Designing an antibody against a ribosomal protein acetyltransferase

The target is [ribosomal protein bS18]-alanine N-acetyltransferase from an unclassified Candidatus Epulonipiscium. The site spans several strands and the neighbouring loops and helices, mixing aromatic and aliphatic side chains with charged ones.

Target sequence: MIIRKALEIDVDEIAEIEKNTFTLPWNKKEILQDLNNPIATYFVAVEDNKVVGYIGYWLVVGEASITSLAVREEYRQKGVAKTLLEKVLLTLKNNSAEFILLEVRVSNTIAQKLYTNFGFVEIAIRKNYYELPKEDAIVMKFKFLKEHTKYA

The binder is an antibody Fv, which starts as: VH: EVQLVESGGGLVQPGGSLRLSCAASGFTISFDEMNWVRQAPGKGLEWVSYIYVITGTIYYADSVKGRFTISRDNAKNSLYLQMNSLRAEDTAVYYCARRRIKFQGGRPPKLSNYWGQGTLVTVSS VL: DIVMTQSPLSLPVTPGEPASISCRSSQSIVLPGQPIVVDWYLQKPGQSPQLLIYLIINRFSGVPDRFSGSGSGTDFTLKISRVEAEDVGVYYCMQLWRPYTFGQGTRLEIK

Predicted complex (target, then binder):
Amino acid sequence: MIIRKALEIDVDEIAEIEKNTFTLPWNKKEILQDLNNPIATYFVAVEDNKVVGYIGYWLVVGEASITSLAVREEYRQKGVAKTLLEKVLLTLKNNSAEFILLEVRVSNTIAQKLYTNFGFVEIAIRKNYYELPKEDAIVMKFKFLKEHTKYA
Amino acid sequence: EVQLVESGGGLVQPGGSLRLSCAASGFTISFDEMNWVRQAPGKGLEWVSYIYVITGTIYYADSVKGRFTISRDNAKNSLYLQMNSLRAEDTAVYYCARRRIKFQGGRPPKLSNYWGQGTLVTVSS
Amino acid sequence: DIVMTQSPLSLPVTPGEPASISCRSSQSIVLPGQPIVVDWYLQKPGQSPQLLIYLIINRFSGVPDRFSGSGSGTDFTLKISRVEAEDVGVYYCMQLWRPYTFGQGTRLEIK
Repeated sequence: MIIRKALEIDVDEIAEIEKNTFTLPWNKKEILQDLNNPIATYFVAVEDNKVVGYIGYWLVVGEASITSLAVREEYRQKGVAKTLLEKVLLTLKNNSAEFILLEVRVSNTIAQKLYTNFGFVEIAIRKNYYELPKEDAIVMKFKFLKEHTKYA
Repeated sequence: EVQLVESGGGLVQPGGSLRLSCAASGFTISFDEMNWVRQAPGKGLEWVSYIYVITGTIYYADSVKGRFTISRDNAKNSLYLQMNSLRAEDTAVYYCARRRIKFQGGRPPKLSNYWGQGTLVTVSS
Repeated sequence: DIVMTQSPLSLPVTPGEPASISCRSSQSIVLPGQPIVVDWYLQKPGQSPQLLIYLIINRFSGVPDRFSGSGSGTDFTLKISRVEAEDVGVYYCMQLWRPYTFGQGTRLEIK
């Protein structure tokens, strides 16, 4: 399994995973726009010569947000999401991020456990944040230790 | 539905104080970035202060640092600007503005940006 | 502080023609993987400012697709592919590095 930055050639496969994962997926145009967004970074996991998962984040003035994390159904619970998240945490540490925020459905206990194991902590609940179905979100935060970062 | 209503503006002498209020409805300020922005009559926009309530981050423009204090009351869903040692150059319409600069994990993005109608502060003897 | 310099400051445009507004920051913020972030606002006569473009390139909800943003480094641009009468007002860029600053404004007028 190879983890690399997403390229425009990956848009069709990312869109396929989006459509099969989220109830309100981005279309190809929206995905391509965010791949070209200067504050955004996307990584893909490649296995068997195909994109099997992806992760995206925005990094703004030292503040990071995970925008998406998705894995093809047939590749779930095989460490793909863990490997993608490891890559993002290392990249954000090297890019002087102060913290990472994310939202996750209260019902998504698998993702919540993944984030907790990485050191994310629940800090808030957003009532009725998600649609289709309507559902609360847990807001989670990971804080980087200030071990090597010097800010301008 | 979403509203920001500023109040507390008025006429004040140089050296005086005013407290501006911004009542928010239709959303909870505890999850958003809130700003004060001012505009002197006939002039451009000038950012004054920022608070990101969930992280506790606060910033001020150099022109007001040490004289103005941004705060909030989550129970009243309100933002405040305490303005002390007022000067003639502080004369402006003061806007309360909600700005969200980050995706919060929703798809599609549910970004919002709202400005109040402003409250006039006049500093004159 | 980062100074945002807009050009032009006055922009008369014939309806249906394109318009382009430039915004330049006085410095680049050099952090790995982090550009200077810029928003664009429009203040129509007698109104509060409204967001058009956020985070350099993203159109805000309800903004027509004739508006587009671009830029990197210190140079940022707002383009209007076909100006309409409703586009009249003052356009501001805003940089989001701390402390936040606005450009001087560009007054767009129909000639």

Every structure and outcome here is computed, and none has been checked by experiment. Antibody residues are marked HC (heavy chain) or LC (light chain) and numbered sequentially along each chain; unmarked residues are the target's. Each variant is built on the reference, the best design so far, and compared with it.

Which way does affinity move with R to F at LC position 98? The arginine forms a salt bridge with E63.

Prediction: Upward, and this variant becomes the reference. The phenylalanine finds no steady contact, so local packing does not explain the gain. Adjustments elsewhere may, as LC P32 and LC Q34 pick up hydrogen bonds to S96 and LC L55 meets V60.

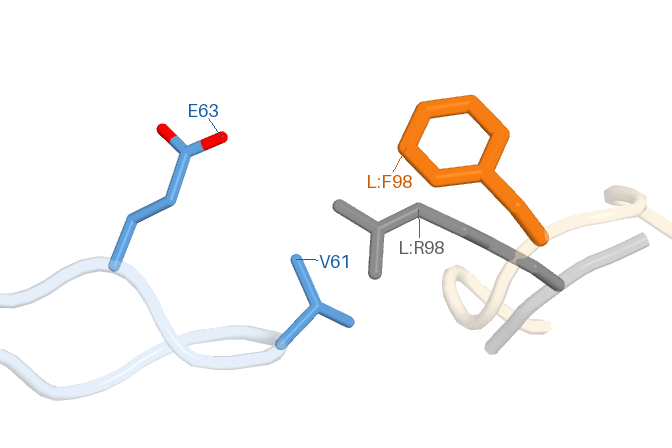
R to F at LC 98, with the old side chain gray, the new one orange and target V61 and E63 blue. The close-ups each come from a single predicted structure, whose polar contacts are dashed; the text counts only contacts that most of the models share.

Does binding rise after G to F at HC position 105? The glycine only grazes F22 and T67.

Prediction: Yes, it rises, and the mutation is kept. The ring settles against F22, I66, T67, S68 and L69, probably filling space that glycine leaves empty and burying nonpolar surface.

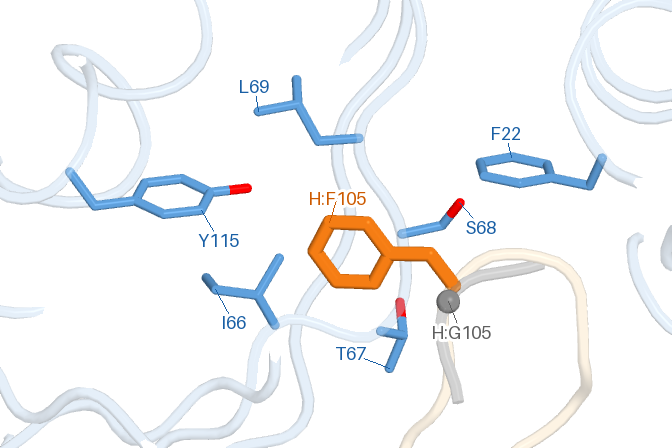
G to F at HC 105, with target F22, I66, T67, S68 and L69.

Is there a binding penalty from F to L at HC position 103, G to S at HC 106 and P to L at LC 32? The phenylalanine rests on W58, S65 and T67, the glycine skims the region around W26, and the proline's backbone hydrogen-bonds to S96.

Prediction: Yes, a large one. HC L103 keeps a backbone bond to Y129 but loses the ring's packing, HC S106 makes only faint contact, and LC L32 drops the S96 bond. Losing the ring is a plausible cause, though any of these mutations could contribute.

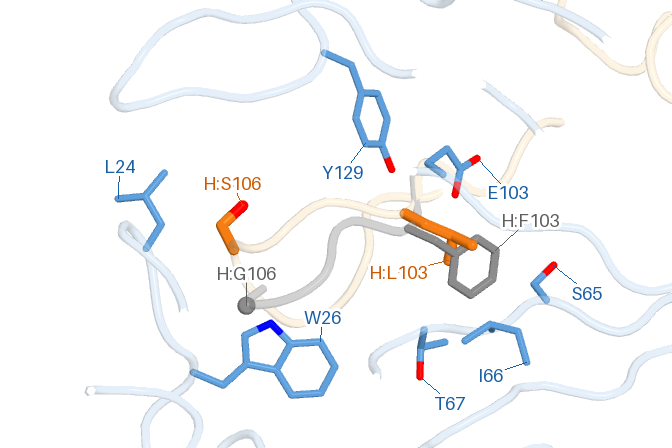
F to L at HC 103 and G to S at HC 106, with target W26, S65, T67 and Y129.

In which direction does P to D at HC position 109 shift affinity? The proline lies against W26, W58 and T67.

Prediction: Sharply downward. Aspartate holds no lasting contact, and HC F105 loses I66, T67 and S68, despite gains elsewhere in the loop. A carboxylate is probably a poor partner for the tryptophans, and proline's rigidity may help position the loop.

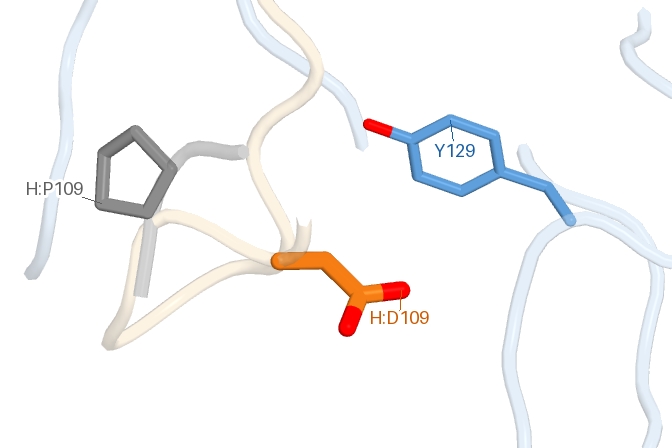
P to D at HC 109, with target Y129 and the old binder overlaid on the new pose.

Does binding improve with F to L at HC position 103, Q to I at HC 104 and Y to W at LC 54? The phenylalanine touches W58, S65 and T67, the glutamine Y129 and Y130, and the tyrosine W58.

Prediction: No, it falls steeply. HC I104 and LC W54 keep the same partners, but HC L103 retains only S65 and loses the backbone bond to Y129. Suspicion again falls on that leucine, although it is not tested alone.

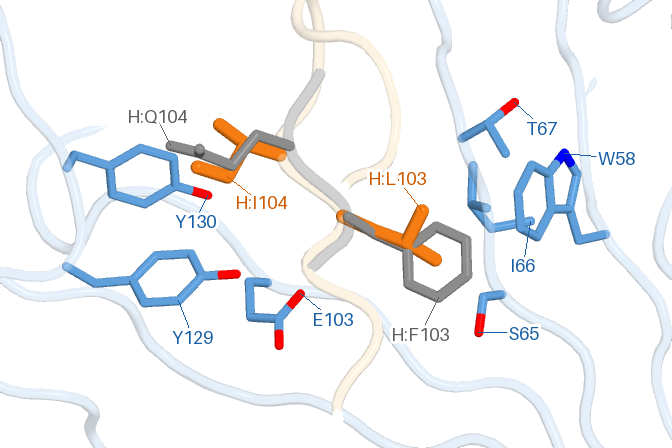
F to L at HC 103 and Q to I at HC 104, with target W58, S65, Y129 and Y130.

Any penalty from R to K at HC position 107, with P to D at LC 32, Y to G at LC 54 and L to I at LC 55? The arginine contacts L24 and W26, the proline S96, the tyrosine W58, and the leucine I39, W58 and V60.

Prediction: Yes, binding weakens. HC K107 and LC I55 preserve their contacts, and LC D32 still hydrogen-bonds to S96. LC G54 cannot reach W58, which makes the missing tyrosine the likeliest cost.

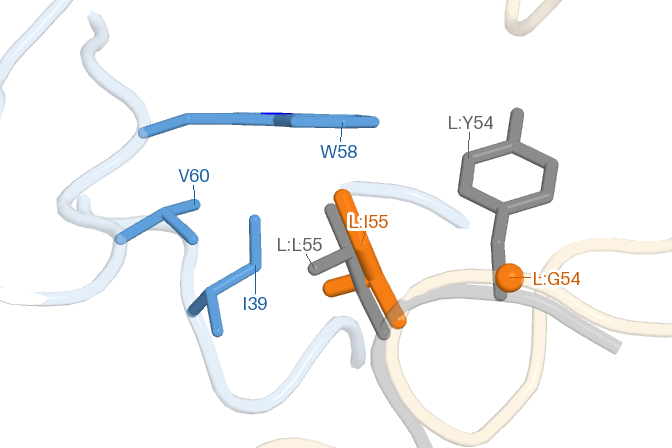
L to I at LC 55 and Y to G at LC 54, with target I39, W58 and V60.

Where does affinity go with R to G at HC position 100? The arginine hydrogen-bonds to Y129 and sits near R126, another positive charge.

Prediction: Far downward. Glycine makes no stable contact, HC K102 loses its bond to the Y129 backbone, and LC Y54 leaves W58. Relief from repulsion is apparently outweighed by lost contacts and perhaps a floppier loop.

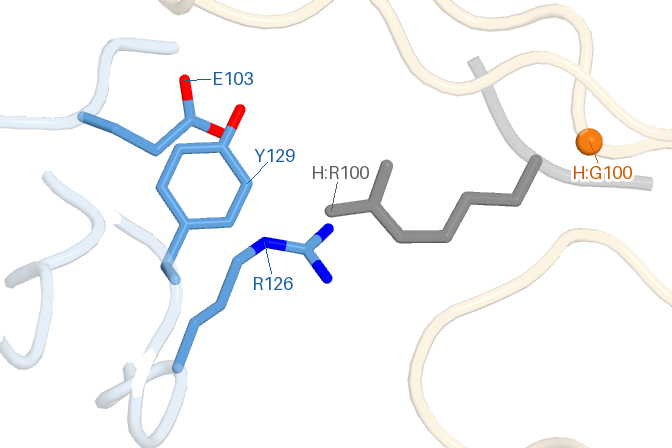
R to G at HC 100, with target E103, R126 and Y129.

Does binding rise after T to V at HC position 55, T to E at HC 57, R to E at HC 100 and R to Q at HC 107? HC T55 touches F99, HC T57 has no regular partner, HC R100 bonds to Y129 near R126, and HC R107 contacts L24 and W26.

Prediction: Yes, and the whole set joins the reference. HC E100 turns repulsion into a salt bridge with R126, while HC V55 covers both F99 and L101. HC Q107 keeps the backbone bond to W26, and HC E57 lands near the like-charged E98. The salt bridge and added nonpolar packing probably help, but their shares cannot be separated.

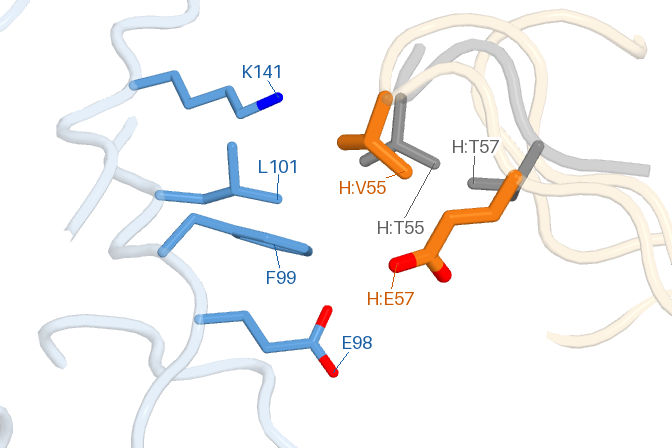
T to V at HC 55 and T to E at HC 57, with target E98, F99, L101 and K141.

Is there a cost to Y to K at HC position 52, F to I at HC 105, G to H at HC 106 and Q to V at LC 34? The tyrosine brushes E63 and L101, the phenylalanine covers F22 and I66 through L69, and the glycine skims the W26 region. The glutamine touches L59 and hydrogen-bonds to the backbones of V61, G62, N95 and S96.

Prediction: Yes, binding suffers. HC K52 gains a salt bridge with E63, and HC H106 reaches F22 and S68 through A70. However, HC I105 holds only S68, and LC V34 rests on V61 and S96 without the amide's hydrogen bonds. These losses seem to outweigh the gains.

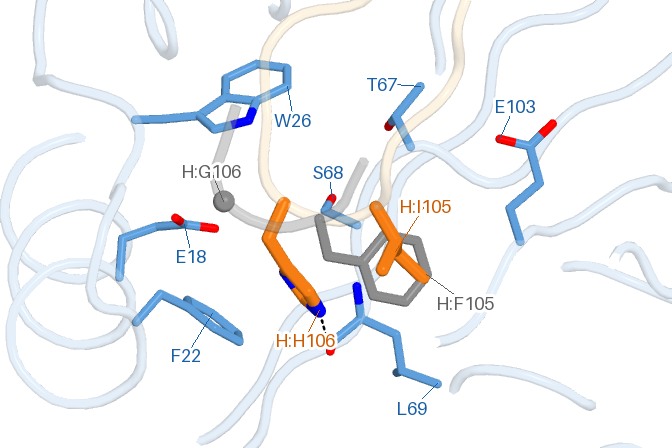
G to H at HC 106 and F to I at HC 105, with target F22, W26, T67, S68 and L69.

How does affinity shift with G to S at HC position 106, P to T at HC 108, I to S at LC 56 and N to D at LC 58? The proline sits on W26 and E30 and the isoleucine on P38. The glycine lightly touches the W26 region, as the asparagine does N37 and W58.

Prediction: Strongly downward. HC S106 meets W26, but HC T108 and LC S56 lose their partners, and LC D58 only grazes P38. The antibody shifts on the target and the R126 salt bridge breaks, suggesting that the lost nonpolar contacts help hold it in place.

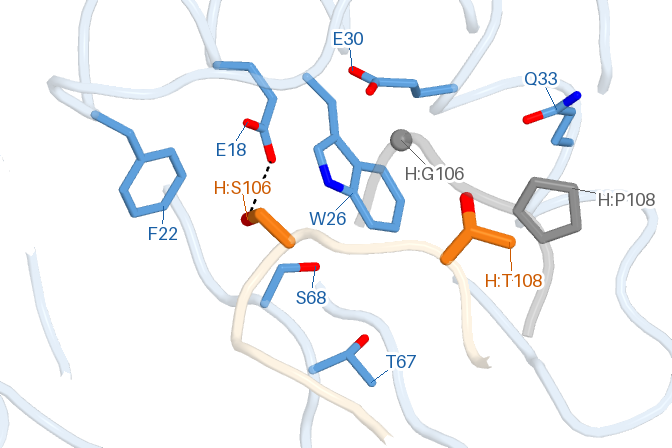
G to S at HC 106 and P to T at HC 108, with target F22, W26 and E30 and the old binder overlaid on the new pose.

Does binding strengthen with D to S at HC position 32, Y to K at HC 52 and P to R at HC 108? The aspartate has no consistent contact, the tyrosine brushes E63 and L101, and the proline lies on W26 and E30.

Prediction: Yes, it strengthens, and this becomes the reference. HC K52 pairs with E63, HC R108 keeps the proline's partners, and HC S32 stays unengaged. HC Y59 and HC Y60 gain contacts with K150 and Y151, respectively. The new charge pair plausibly helps, though it is not enough in the earlier combination.

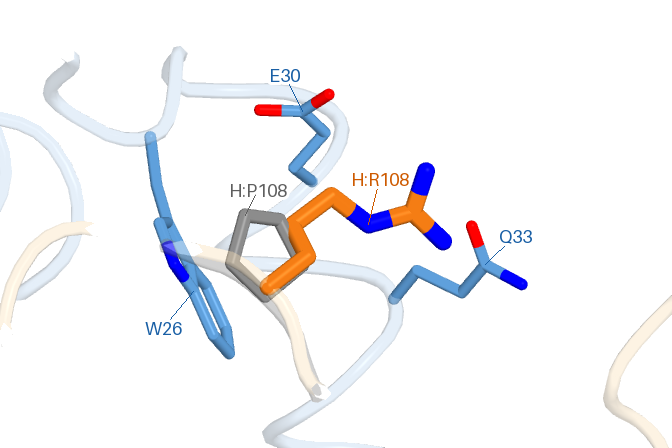
P to R at HC 108, with target W26, E30 and Q33.

Any binding penalty from Y to L at HC position 59, Q to V at HC 107, P to L at LC 32 and Q to I at LC 34? The tyrosine touches K150 and Y151. HC Q107 and LC P32 bond through their backbones to W26 and S96, while LC Q34 bonds to the target backbone around G62 and N95.

Prediction: Yes, a heavy one. HC V107 and LC L32 keep their backbone bonds, but HC L59 loses K150 and LC I34 merely leans on V61 and S96. As with valine, a nonpolar side chain at LC 34 probably cannot make up for the lost hydrogen bonds.

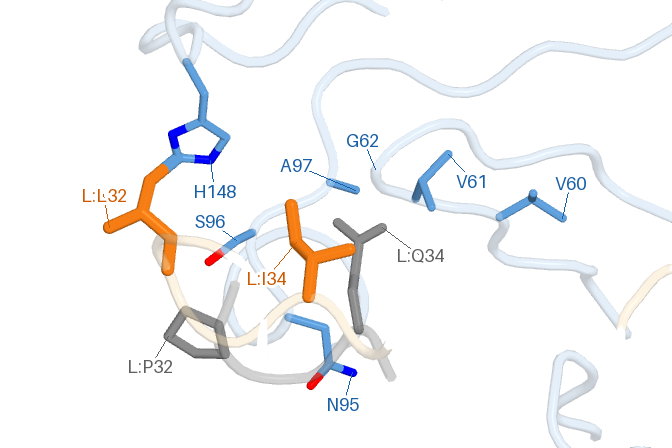
Q to I at LC 34 and P to L at LC 32, with target V61, G62, N95, S96 and H148.

Which way does I to L at LC position 57 move affinity? The isoleucine rests against N37 and P38.

Prediction: Neither way; affinity is likely about the same, and the reference stays. Leucine keeps P38 and gives up N37, so this spot seems to tolerate a similarly sized nonpolar side chain.

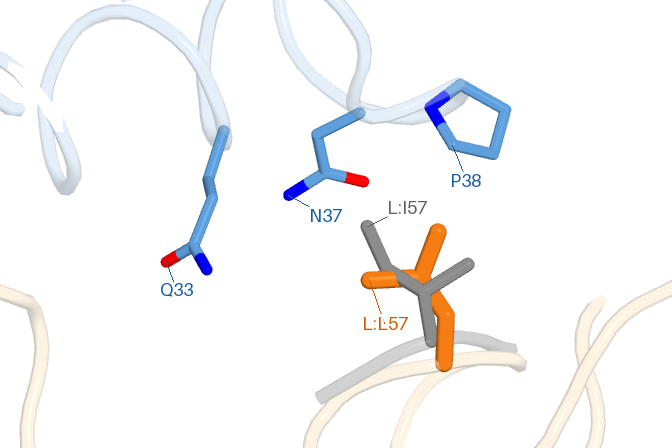
I to L at LC 57, with target Q33, N37 and P38.

Does binding rise after F to M at HC position 31, K to I at HC 52 and I to V at LC 57? The phenylalanine lies on A124 and R126, the lysine pairs with E63, and the isoleucine touches N37 and P38.

Prediction: No, it falls a long way. HC M31 keeps only A124, HC I52 loses the salt bridge, and LC V57 scarcely reaches N37. Contacts with L101, K150 and Y151 are also lost, so the damage may be cumulative.

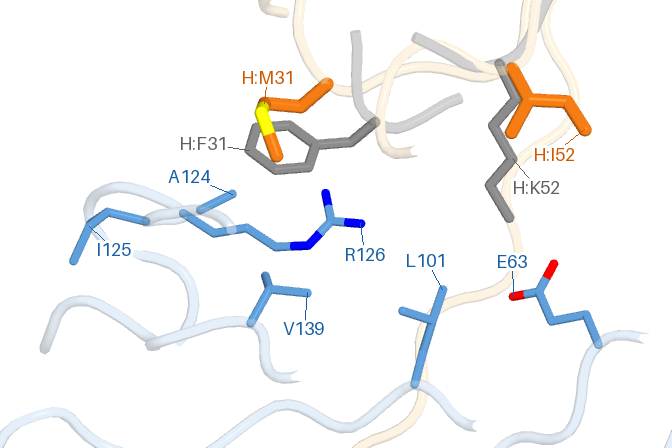
F to M at HC 31 and K to I at HC 52, with target E63, L101, A124 and R126.

The best design overall carries HC S32, K52, V55, E57, E100, F105, Q107 and R108, together with LC F98. It is predicted to bind far better than the start, and its interface is modelled with confidence.

Final sequence: VH: EVQLVESGGGLVQPGGSLRLSCAASGFTISFSEMNWVRQAPGKGLEWVSYIKVIVGEIYYADSVKGRFTISRDNAKNSLYLQMNSLRAEDTAVYYCARREIKFQFGQRPKLSNYWGQGTLVTVSS VL: DIVMTQSPLSLPVTPGEPASISCRSSQSIVLPGQPIVVDWYLQKPGQSPQLLIYLIINRFSGVPDRFSGSGSGTDFTLKISRVEAEDVGVYYCMQLWFPYTFGQGTRLEIK

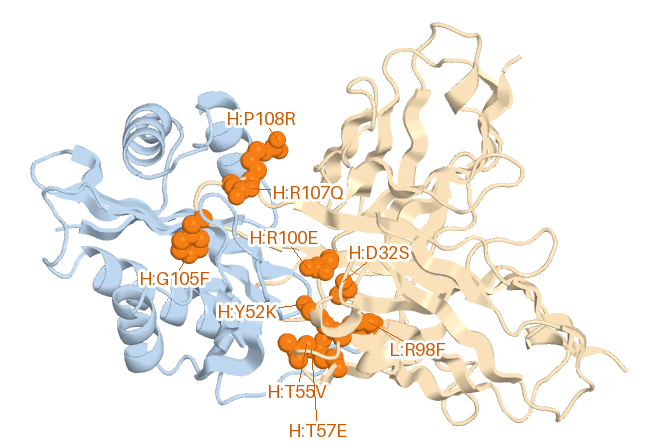
The final complex, with the target pale blue, the antibody pale orange and the mutated side chains as orange spheres.

The predictions favor a binder that packs its third heavy-chain loop closely against this target, with aromatic rings at HC 103 beside W58 and at HC 105 beside F22, and proline at HC 109 against the tryptophans. They also favor matched charges: glutamate at HC 100 for R126 and lysine at HC 52 for E63. Around that core, they prefer glutamine at LC 34 for hydrogen bonds to the target backbone, and aromatic or aliphatic packing at HC 31, HC 55 and LC 54 through 57. In the final model, the rings of HC Y59 and LC F98 also hold the target's tail at K150 and Y151.

The changes to avoid are aspartate at HC 109 and glycine at HC 100. With less certainty, since these mutations come in groups, the predictions also argue against replacing the interface's phenylalanines with aliphatic side chains, stripping the ring from LC 54, or making LC 34 or HC 52 purely nonpolar.